# Designing a minibinder for a type I site-specific deoxyribonuclease

The surface this binder covers is built mostly from beta strands, where hydrophobic side chains lie among arginines, glutamate and serine, beside the start of the chain. It belongs to a type I site-specific deoxyribonuclease from Cyanophyceae.

Target sequence, possibly a single domain: MSRLLAIEKTISSFQVLHERLGLSRATDESFFSEWQVSSIEILDDDKSFLDRLRQRYYYYYNAGLLTEGTVLLSIVAPLLERLEFHEPPFFVQSEVPISLEVEEHNEVYRGRIDVLVIRGLVWILTVEAKRSKFAADIALPQCLAYMSAAPRQPSFGMVTNGSDFIFCKLKDKVYDFSDAFSLLSRQNKLYEVATILKKLKTNKFSDN

Starting binder, 74 residues: SEEEEDDEAEAALFIAAKKADKAGMSARDAYAELKARYPRFFDKHPERVNDVLQSLLLQTGKDFFREMMELLAQ

Predicted complex (target, then binder):
């Protein structure tokens, strides 16, 4: 009889991620080169939008309204929409149930992906959000666990609490993550976030 | 609790549907068997059954899961 465990409660650290799912951090800095963009190539209209989005973050933060759902609705969804992730050939889906069977331990890990961006069988981006008072990085083990279900590798993720954005990559049980991009910086780091998202949008994925 | 039982049924359905595909069952036979195995979950939470099948379609791209979703919608 399989024990049922919640991903968000039990896959709470990189140690547990390794012990239960066999994922390990890359040792080669070039493993996740996709986030290491060399230039910001966004139009002036896009910069204006991203500046308004940063202002929206402060507006909601100062009101105390940045729950997980509000971060998704007010920050993440508008960002994805601006970058046309809702348009063909992409789909954006939410609250996607996942169950991972670990037969070795007679365990089933369940959870729901906050946001999943797909193109055919390719999981372009798995998104996990937290409310603003939590550190964004606490979502990394959970996000990587979901990404392990992707039918194609490599798979990419983004975690955020509304102010901080961290990207991650998983390939063949090996992962790494980006620098944190913070809206609390003097310059608007959404320019970098958008540039990375554009890179991931066009990235090649193995069909094997 | 009722919530725990529903979560258990959802996870069990996810695993069982994945195994039915792997075993080469037709979508019609798999649907009938799974509905018979989890009748209360199918009756009370058809939307969650649909979400499970859609997730498996996203993972596999197989018409098997789309066909089961069509049977559910009848």
């Amino acid at each position: 009889m399989s024990r049922l465990l919640a991903i968000e409660k039990t896959i709470s650290s990189f140690q547990v991620l390794h012990e239960r799912l066999g994922l390990s951090r890359a040792t080669d800095e070039s493993f996740f080169s996709e986030w290491q963009v060399s230039s910001i190539e966004i139009l002036d209209d896009d910069k204006s939008f991203l500046d308004r989005l940063r202002q929206r973050y402060y507006y909601y933060y100062n009101a105390g309204l940045l729950t997980e759902g509000t971060v998704l609705l007010s920050i993440v969804a508008p960002l994805l929409e601006r970058l046309e992730f809702h348009e063909p050939p992409f789909f954006v889906q939410s609250e996607v149930p996942i169950s991972l069977e670990v037969e070795e331990h007679n365990e089933v890990y369940r959870g729901r992906i906050d946001v999943l961006v797909i193109r055919g069988l390719v999981w372009i981006l798995t998104v996990e959000a937290k409310r603003s008072k939590f550190a964004a990085d606490i979502a990394l083990p959970q996000c990587l666990a979901y990404m392990s279900a992707a039918p194609r590798q490599p798979s990419f993720g983004m975690v955020t609490n509304g102010s901080d954005f961290i990207f991650c990559k998983l390939k063949d049980k090996v992962y790494d993550f980006s620098d944190a991009f913070s809206l609390l910086s003097r310059q608007n780091k959404l320019y970098e976030v958008a540039t990375i998202l554009k890179k991931l949008k066009t990235n090649k994925f193995s069909d094997n | 609790s009722e919530e725990e039982e529903d979560d258990e049924a959802e996870a069990a359905l996810f695993i069982a549907a994945k195994k039915a595909d792997k075993a080469g069952m037709s979508a019609r036979d798999a649907y009938a068997e799974l509905k018979a195995r989890y009748p209360r979950f199918f009756d009370k939470h058809p939307e969650r059954v649909n979400d499970v099948l859609q997730s498996l379609l996203l993972q596999t791209g197989k018409d098997f899961f789309r066909e089961m979703m069509e049977l559910l919608a009848q």

All structures here are computed, and each change's effect is inferred from a predicted interface rather than measured.

The binder initially uses helix 1 to cover target Leu4, Val108 and Arg110, and helix 4 to reach target Pro97 and Trp123. Each step modifies the baseline, the best design so far.

## Step 1: p.Glu10Trp + p.Ile15Asn

Problem: What happens when helix 1 trades an acid for tryptophan and an isoleucine for asparagine?

Solution: Predicted binding is far weaker, and the baseline stays. Binder Glu10 normally forms salt bridges with target Arg110 and Arg112, while binder Ile15 rests against target Glu101 and Val108. Losing the charge or the hydrophobic cover could matter, but the variant cannot be placed reliably.

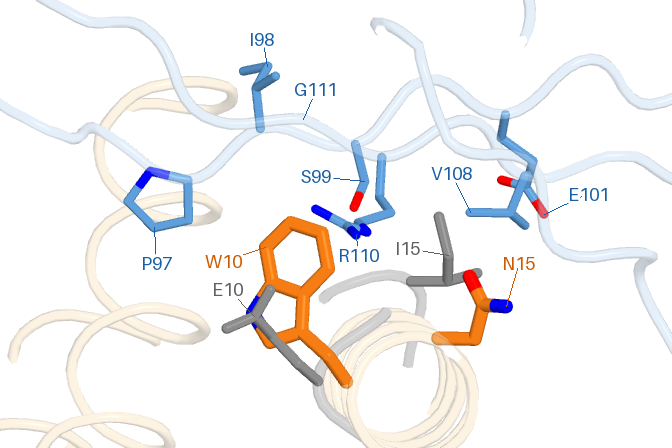
Changes p.Ile15Asn + p.Glu10Trp, with old side chains gray, new ones orange and target residues, including Glu101, Val108 and Arg110, blue. Each close-up shows one of several predicted models, with close polar atoms joined by dashes; only those that persist from model to model count as bonds in the text.

## Step 2: p.Glu8Asp + p.Glu10Lys + p.Ala11Asn

Problem: How does helix 1 fare with a shorter acid, a reversed charge and an added amide?

Solution: The modelled interface deteriorates, so none is kept. Binder Lys10 puts positive charge beside target Arg110, probably turning attraction into repulsion. The binder shifts: its Asn11 meets target Val108 instead of Leu4 and Arg110, and its residue 8 moves from target Leu4 to Met1.

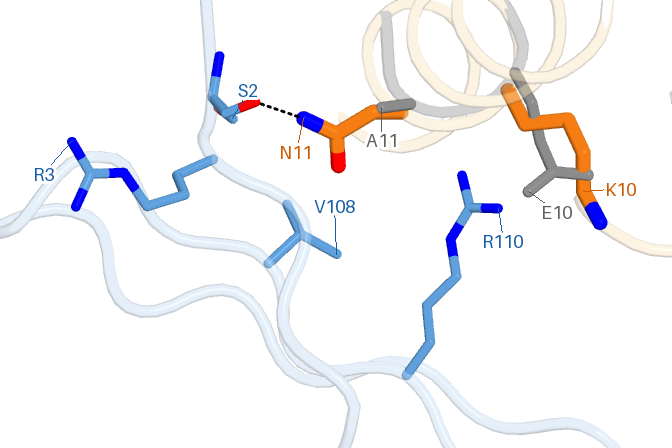
Changes p.Ala11Asn + p.Glu10Lys near target Val108 and Arg110, with the old binder overlaid on the new pose.

## Step 3: p.Glu10Gln + p.Ser55Asp

Problem: What follows from removing a negative charge on helix 1 and adding one on helix 4?

Solution: The design is predicted to bind better and becomes the baseline. Binder Gln10 gives up the arginine salt bridges. Binder residue 55 trades a hydrogen bond to the target's Pro97 backbone for bonds to its Ser99 backbone and side chain. The binder also repositions, bringing its Ala11 against target Ser2 and Val108. Neither change can be credited alone.

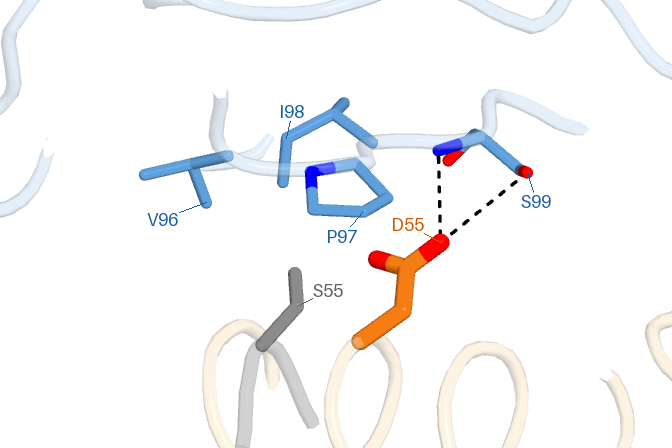
Change p.Ser55Asp beside target Pro97, Ile98 and Ser99.

## Step 4: p.Ile15Arg + p.Asp55Ser

Problem: What if binder position 15 takes arginine while position 55 returns to serine?

Solution: Predicted binding is stronger, and both changes carry forward. Like the isoleucine, binder Arg15 lies against target Glu101, Asn106 and Val108, but it adds a salt bridge to Glu101 and hydrogen bonds to target Ser2 and Asn106. A long stem with a charged tip plausibly suits this mixed patch. Binder Ser55 retains the bond to the target's Ser99 backbone.

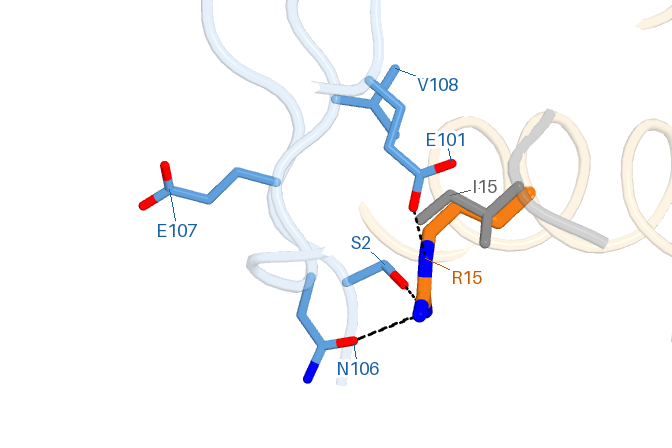
Change p.Ile15Arg among target Ser2, Glu101, Asn106 and Val108.

## Step 5: p.Glu8Asp + p.Phe14Tyr + p.Asp51Ser

Problem: How do a shorter acid and a ring hydroxyl on helix 1 combine with serine on helix 4?

Solution: The predicted effect is negative, and the baseline holds. Binder Tyr14 keeps the ring's packing and adds a hydrogen bond to the target's Ser99 backbone, while binder Asp8 still touches target Met1. Binder Ser51, however, loses the salt bridge to target Arg112, which may outweigh the new bond.

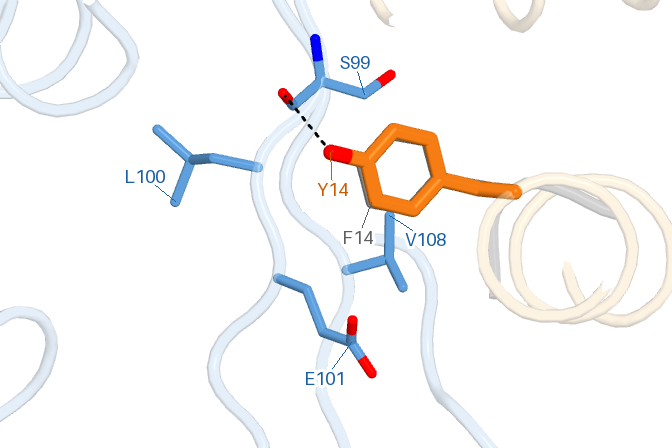
Change p.Phe14Tyr with target Ser99, Leu100, Glu101 and Val108.

## Step 6: p.Glu8Trp + p.Lys18Asn

Problem: What comes of replacing charged helix 1 residues with tryptophan and asparagine?

Solution: The pair is expected to hurt greatly and is dropped. In the baseline, binder Glu8 touches target Met1, and binder Lys18 pairs with target Glu101. Asparagine cannot form that salt bridge and tryptophan adds bulk, but no dependable pose shows which matters.

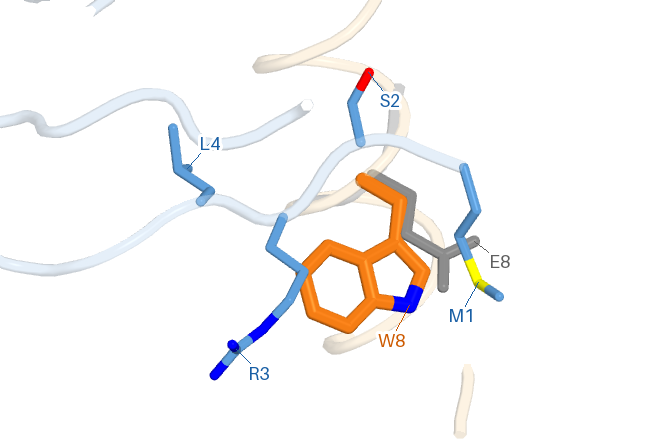
Change p.Glu8Trp near target Met1 and Leu4, overlaid on the earlier pose.

## Step 7: p.Glu8Asp + p.Phe14Leu + p.Lys18Arg

Problem: What do changes that preserve charge or hydrophobic character do to helix 1?

Solution: The variant is predicted to bind worse and is set aside. Binder Arg18 preserves the salt bridge, but binder Leu14 misses target Leu100 and Glu101, suggesting that the broader ring fits this strand better. Binder Asp8, Ala11 and Arg15 also lose their packing against target Met1, Leu4 and Val108, respectively.

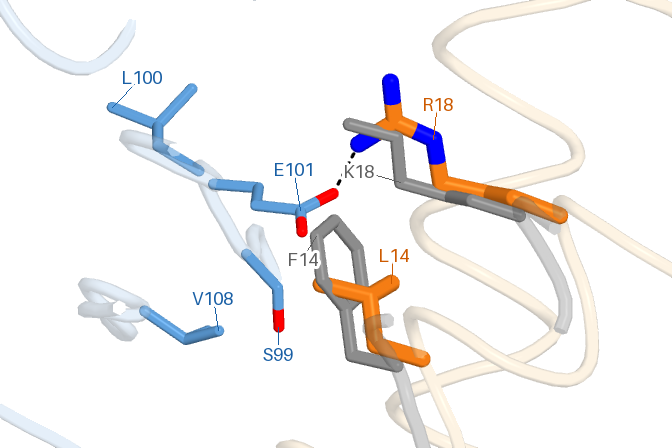
Changes p.Phe14Leu + p.Lys18Arg beside target Leu100, Glu101 and Val108.

## Step 8: p.Ala11Thr + p.Arg48Val

Problem: How does the binder respond to beta-branched side chains in helices 1 and 4?

Solution: The modelled interface deteriorates sharply, leaving the baseline in place. Binder Ala11 nestles among target Ser2, Leu4 and Val108, whereas threonine reaches only Val108. Binder Phe14 and Arg15 lose some packing too. Since binder Arg48 only grazes target Leu4 and valine makes no lasting contact, crowding at position 11 seems the likelier cause.

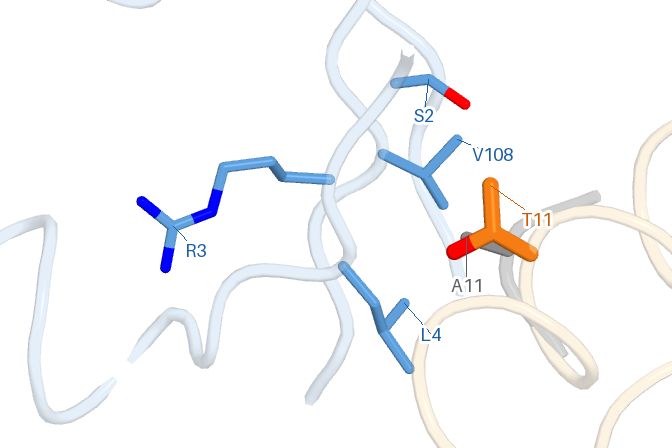
Change p.Ala11Thr among target Ser2, Leu4 and Val108.

## Step 9: p.Gln10Glu + p.Gln54Phe + p.Leu57Glu

Problem: What if binder position 10 regains glutamate while helix 4 takes a ring and an acid?

Solution: The modelled interface improves, and all three changes enter the baseline. Binder Glu10 keeps glutamine's contact with target Leu4 and adds packing and a salt bridge with target Arg110. Binder Phe54 touches target Pro97, as its predecessor does, and binder position 57 has no stable contact either way. The charge pair is a plausible contributor, though it is not tested alone.

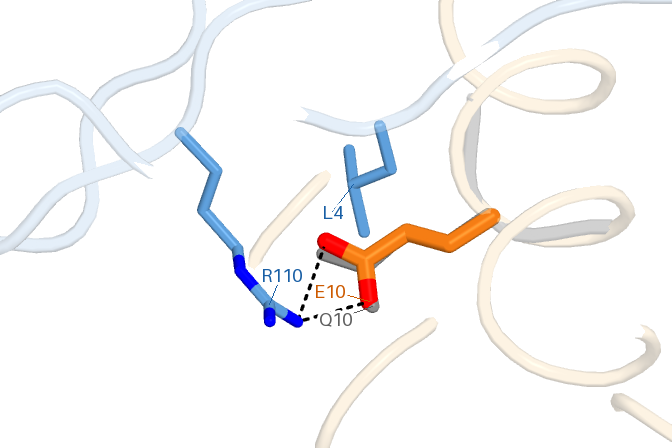
Change p.Gln10Glu beside target Leu4 and Arg110.

## Step 10: p.Glu10Met + p.Ala11Gln

Problem: What is the effect of neighbouring long, neutral side chains on helix 1?

Solution: Predicted binding is much weaker, so neither stays. The variant's placement is uncertain. Methionine cannot pair by charge with target Arg110, and glutamine may overfill alanine's space beside target Leu4 and Val108.

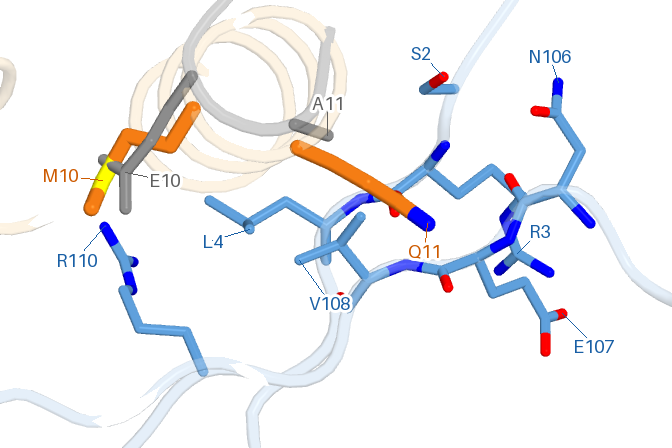
Changes p.Ala11Gln + p.Glu10Met near target Leu4, Val108 and Arg110, overlaid on the earlier pose.

## Step 11: p.Glu10Pro + p.Lys18Tyr

Problem: How does helix 1 fare with proline and tyrosine?

Solution: The predicted effect is strongly negative, and the baseline stands. The changes remove charges that pair with target Arg110 and Glu101, and proline may also distort the helix. No trustworthy pose is available to check this.

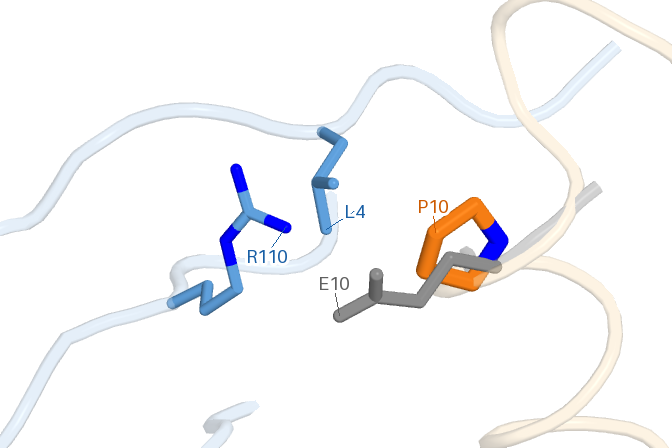
Change p.Glu10Pro near target Leu4 and Arg110, superposed on the earlier pose.

## Step 12: p.Asp7Pro + p.Glu10Arg + p.Lys18Glu

Problem: What happens when a proline early in helix 1 accompanies two charge reversals?

Solution: The design is predicted to bind far worse and is discarded. Its docking is unresolved, but in the baseline arrangement binder Arg10 would face target Arg110 and binder Glu18 would face target Glu101, suggesting repulsion. Proline also replaces an aspartate that touches target Leu4.

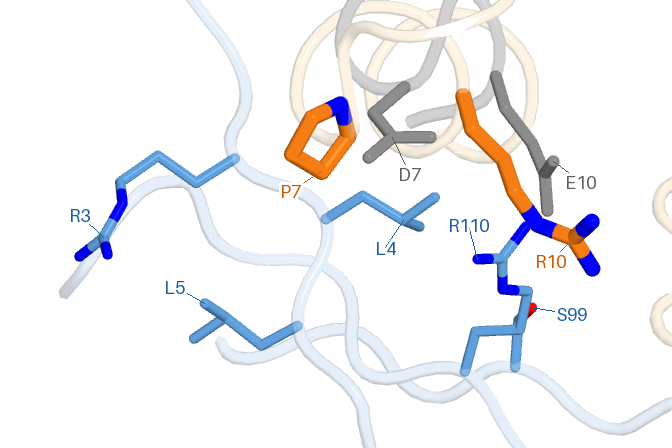
Changes p.Glu10Arg + p.Asp7Pro near target Leu4 and Arg110, overlaid on the earlier pose.

## Step 13: p.Ala12Asn + p.Arg48Lys

Problem: What do an amide on helix 1 and a different basic residue on helix 4 bring?

Solution: Predicted binding is about the same, so the baseline is retained. Binder Asn12 hydrogen-bonds to target Ser2, which alanine merely brushes, yet no clear gain follows. Binder Lys48, like arginine, leaves a positive charge near target Arg110.

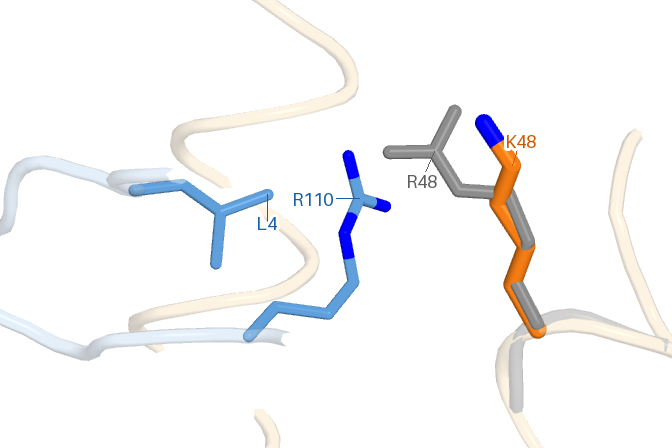
Change p.Arg48Lys with target Leu4 and Arg110.

## Step 14: p.Glu10Ile + p.Phe54Val

Problem: How do branched hydrophobic residues serve at binder positions 10 and 54?

Solution: They are expected to hurt substantially and are not kept. Binder Val54 still touches target Pro97, and binder Ile10 still touches target Leu4, but the link to target Arg110 disappears. Binder Phe14 also loses target Leu100 and Glu101, hinting that helix 1 sits less snugly.

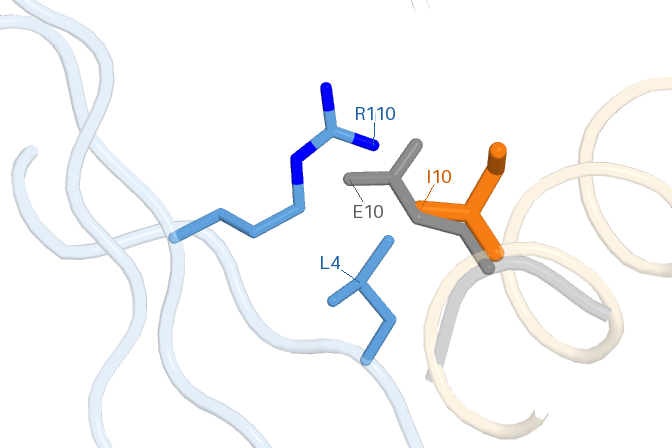
Change p.Glu10Ile beside target Leu4 and Arg110.

## Step 15: p.Ala11Glu + p.Arg15Tyr + p.Leu58Tyr

Problem: What results from an acid at binder position 11 and tyrosines on helices 1 and 4?

Solution: Predicted binding is far weaker, and the baseline remains. Glutamate may crowd alanine's niche, binder Tyr15 cannot form arginine's salt bridge, and binder Tyr58 enlarges a leucine that lies against target Leu116 and Trp123. Without a reliable pose, these explanations stay tentative.

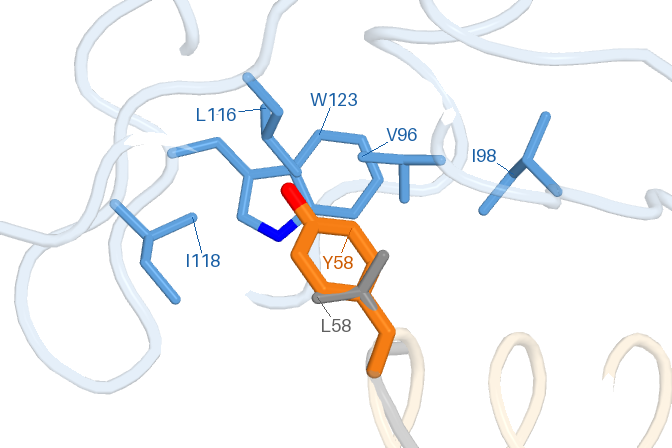
Change p.Leu58Tyr near target Leu116 and Trp123, superposed on the earlier pose.

## The final design

The best design comes from step 9 and carries p.Ile15Arg + p.Gln54Phe + p.Leu57Glu relative to the start. It is predicted to bind far better than the starting binder, with a confidently modelled interface.

Final sequence: SEEEEDDEAEAALFRAAKKADKAGMSARDAYAELKARYPRFFDKHPERVNDVLFSLELQTGKDFFREMMELLAQ

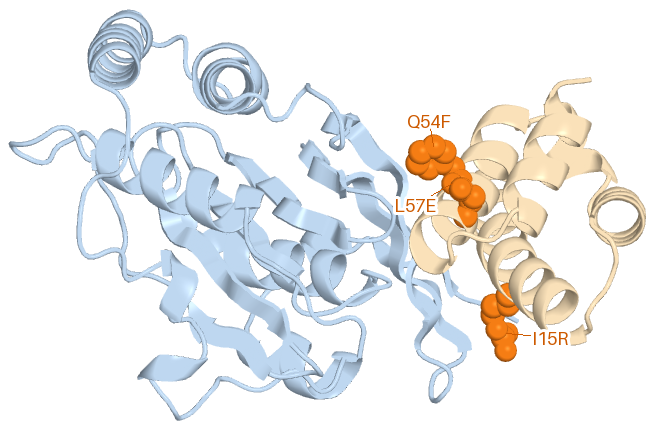
The final complex, with the target pale blue, the binder pale orange and side chains that differ from the start as orange spheres.

## What this target wants

Because the changes come in groups, preferences at single positions are inferences. On binder helix 1, the predictions favor glutamate at 10 for target Arg110, although glutamine appears in improving designs too. They favor a small alanine at 11 beside target Leu4, phenylalanine at 14 across target Ser99 to Glu101, and positive side chains at 15 and 18 around target Glu101, with arginine at 15 also donating hydrogen bonds.

On helix 4, the favored design pairs binder Asp51 with target Arg112 and sets binder Phe54 on target Pro97. The binder's polar Ser55 and Gln59 bond to the target's Ser99 backbone, while its hydrophobic Leu58 covers target Leu116 and Trp123.

The predictions argue against enlarging binder position 11, placing hydrophobic, positive or proline residues at 10, and removing the charges at 15, 18 or 51.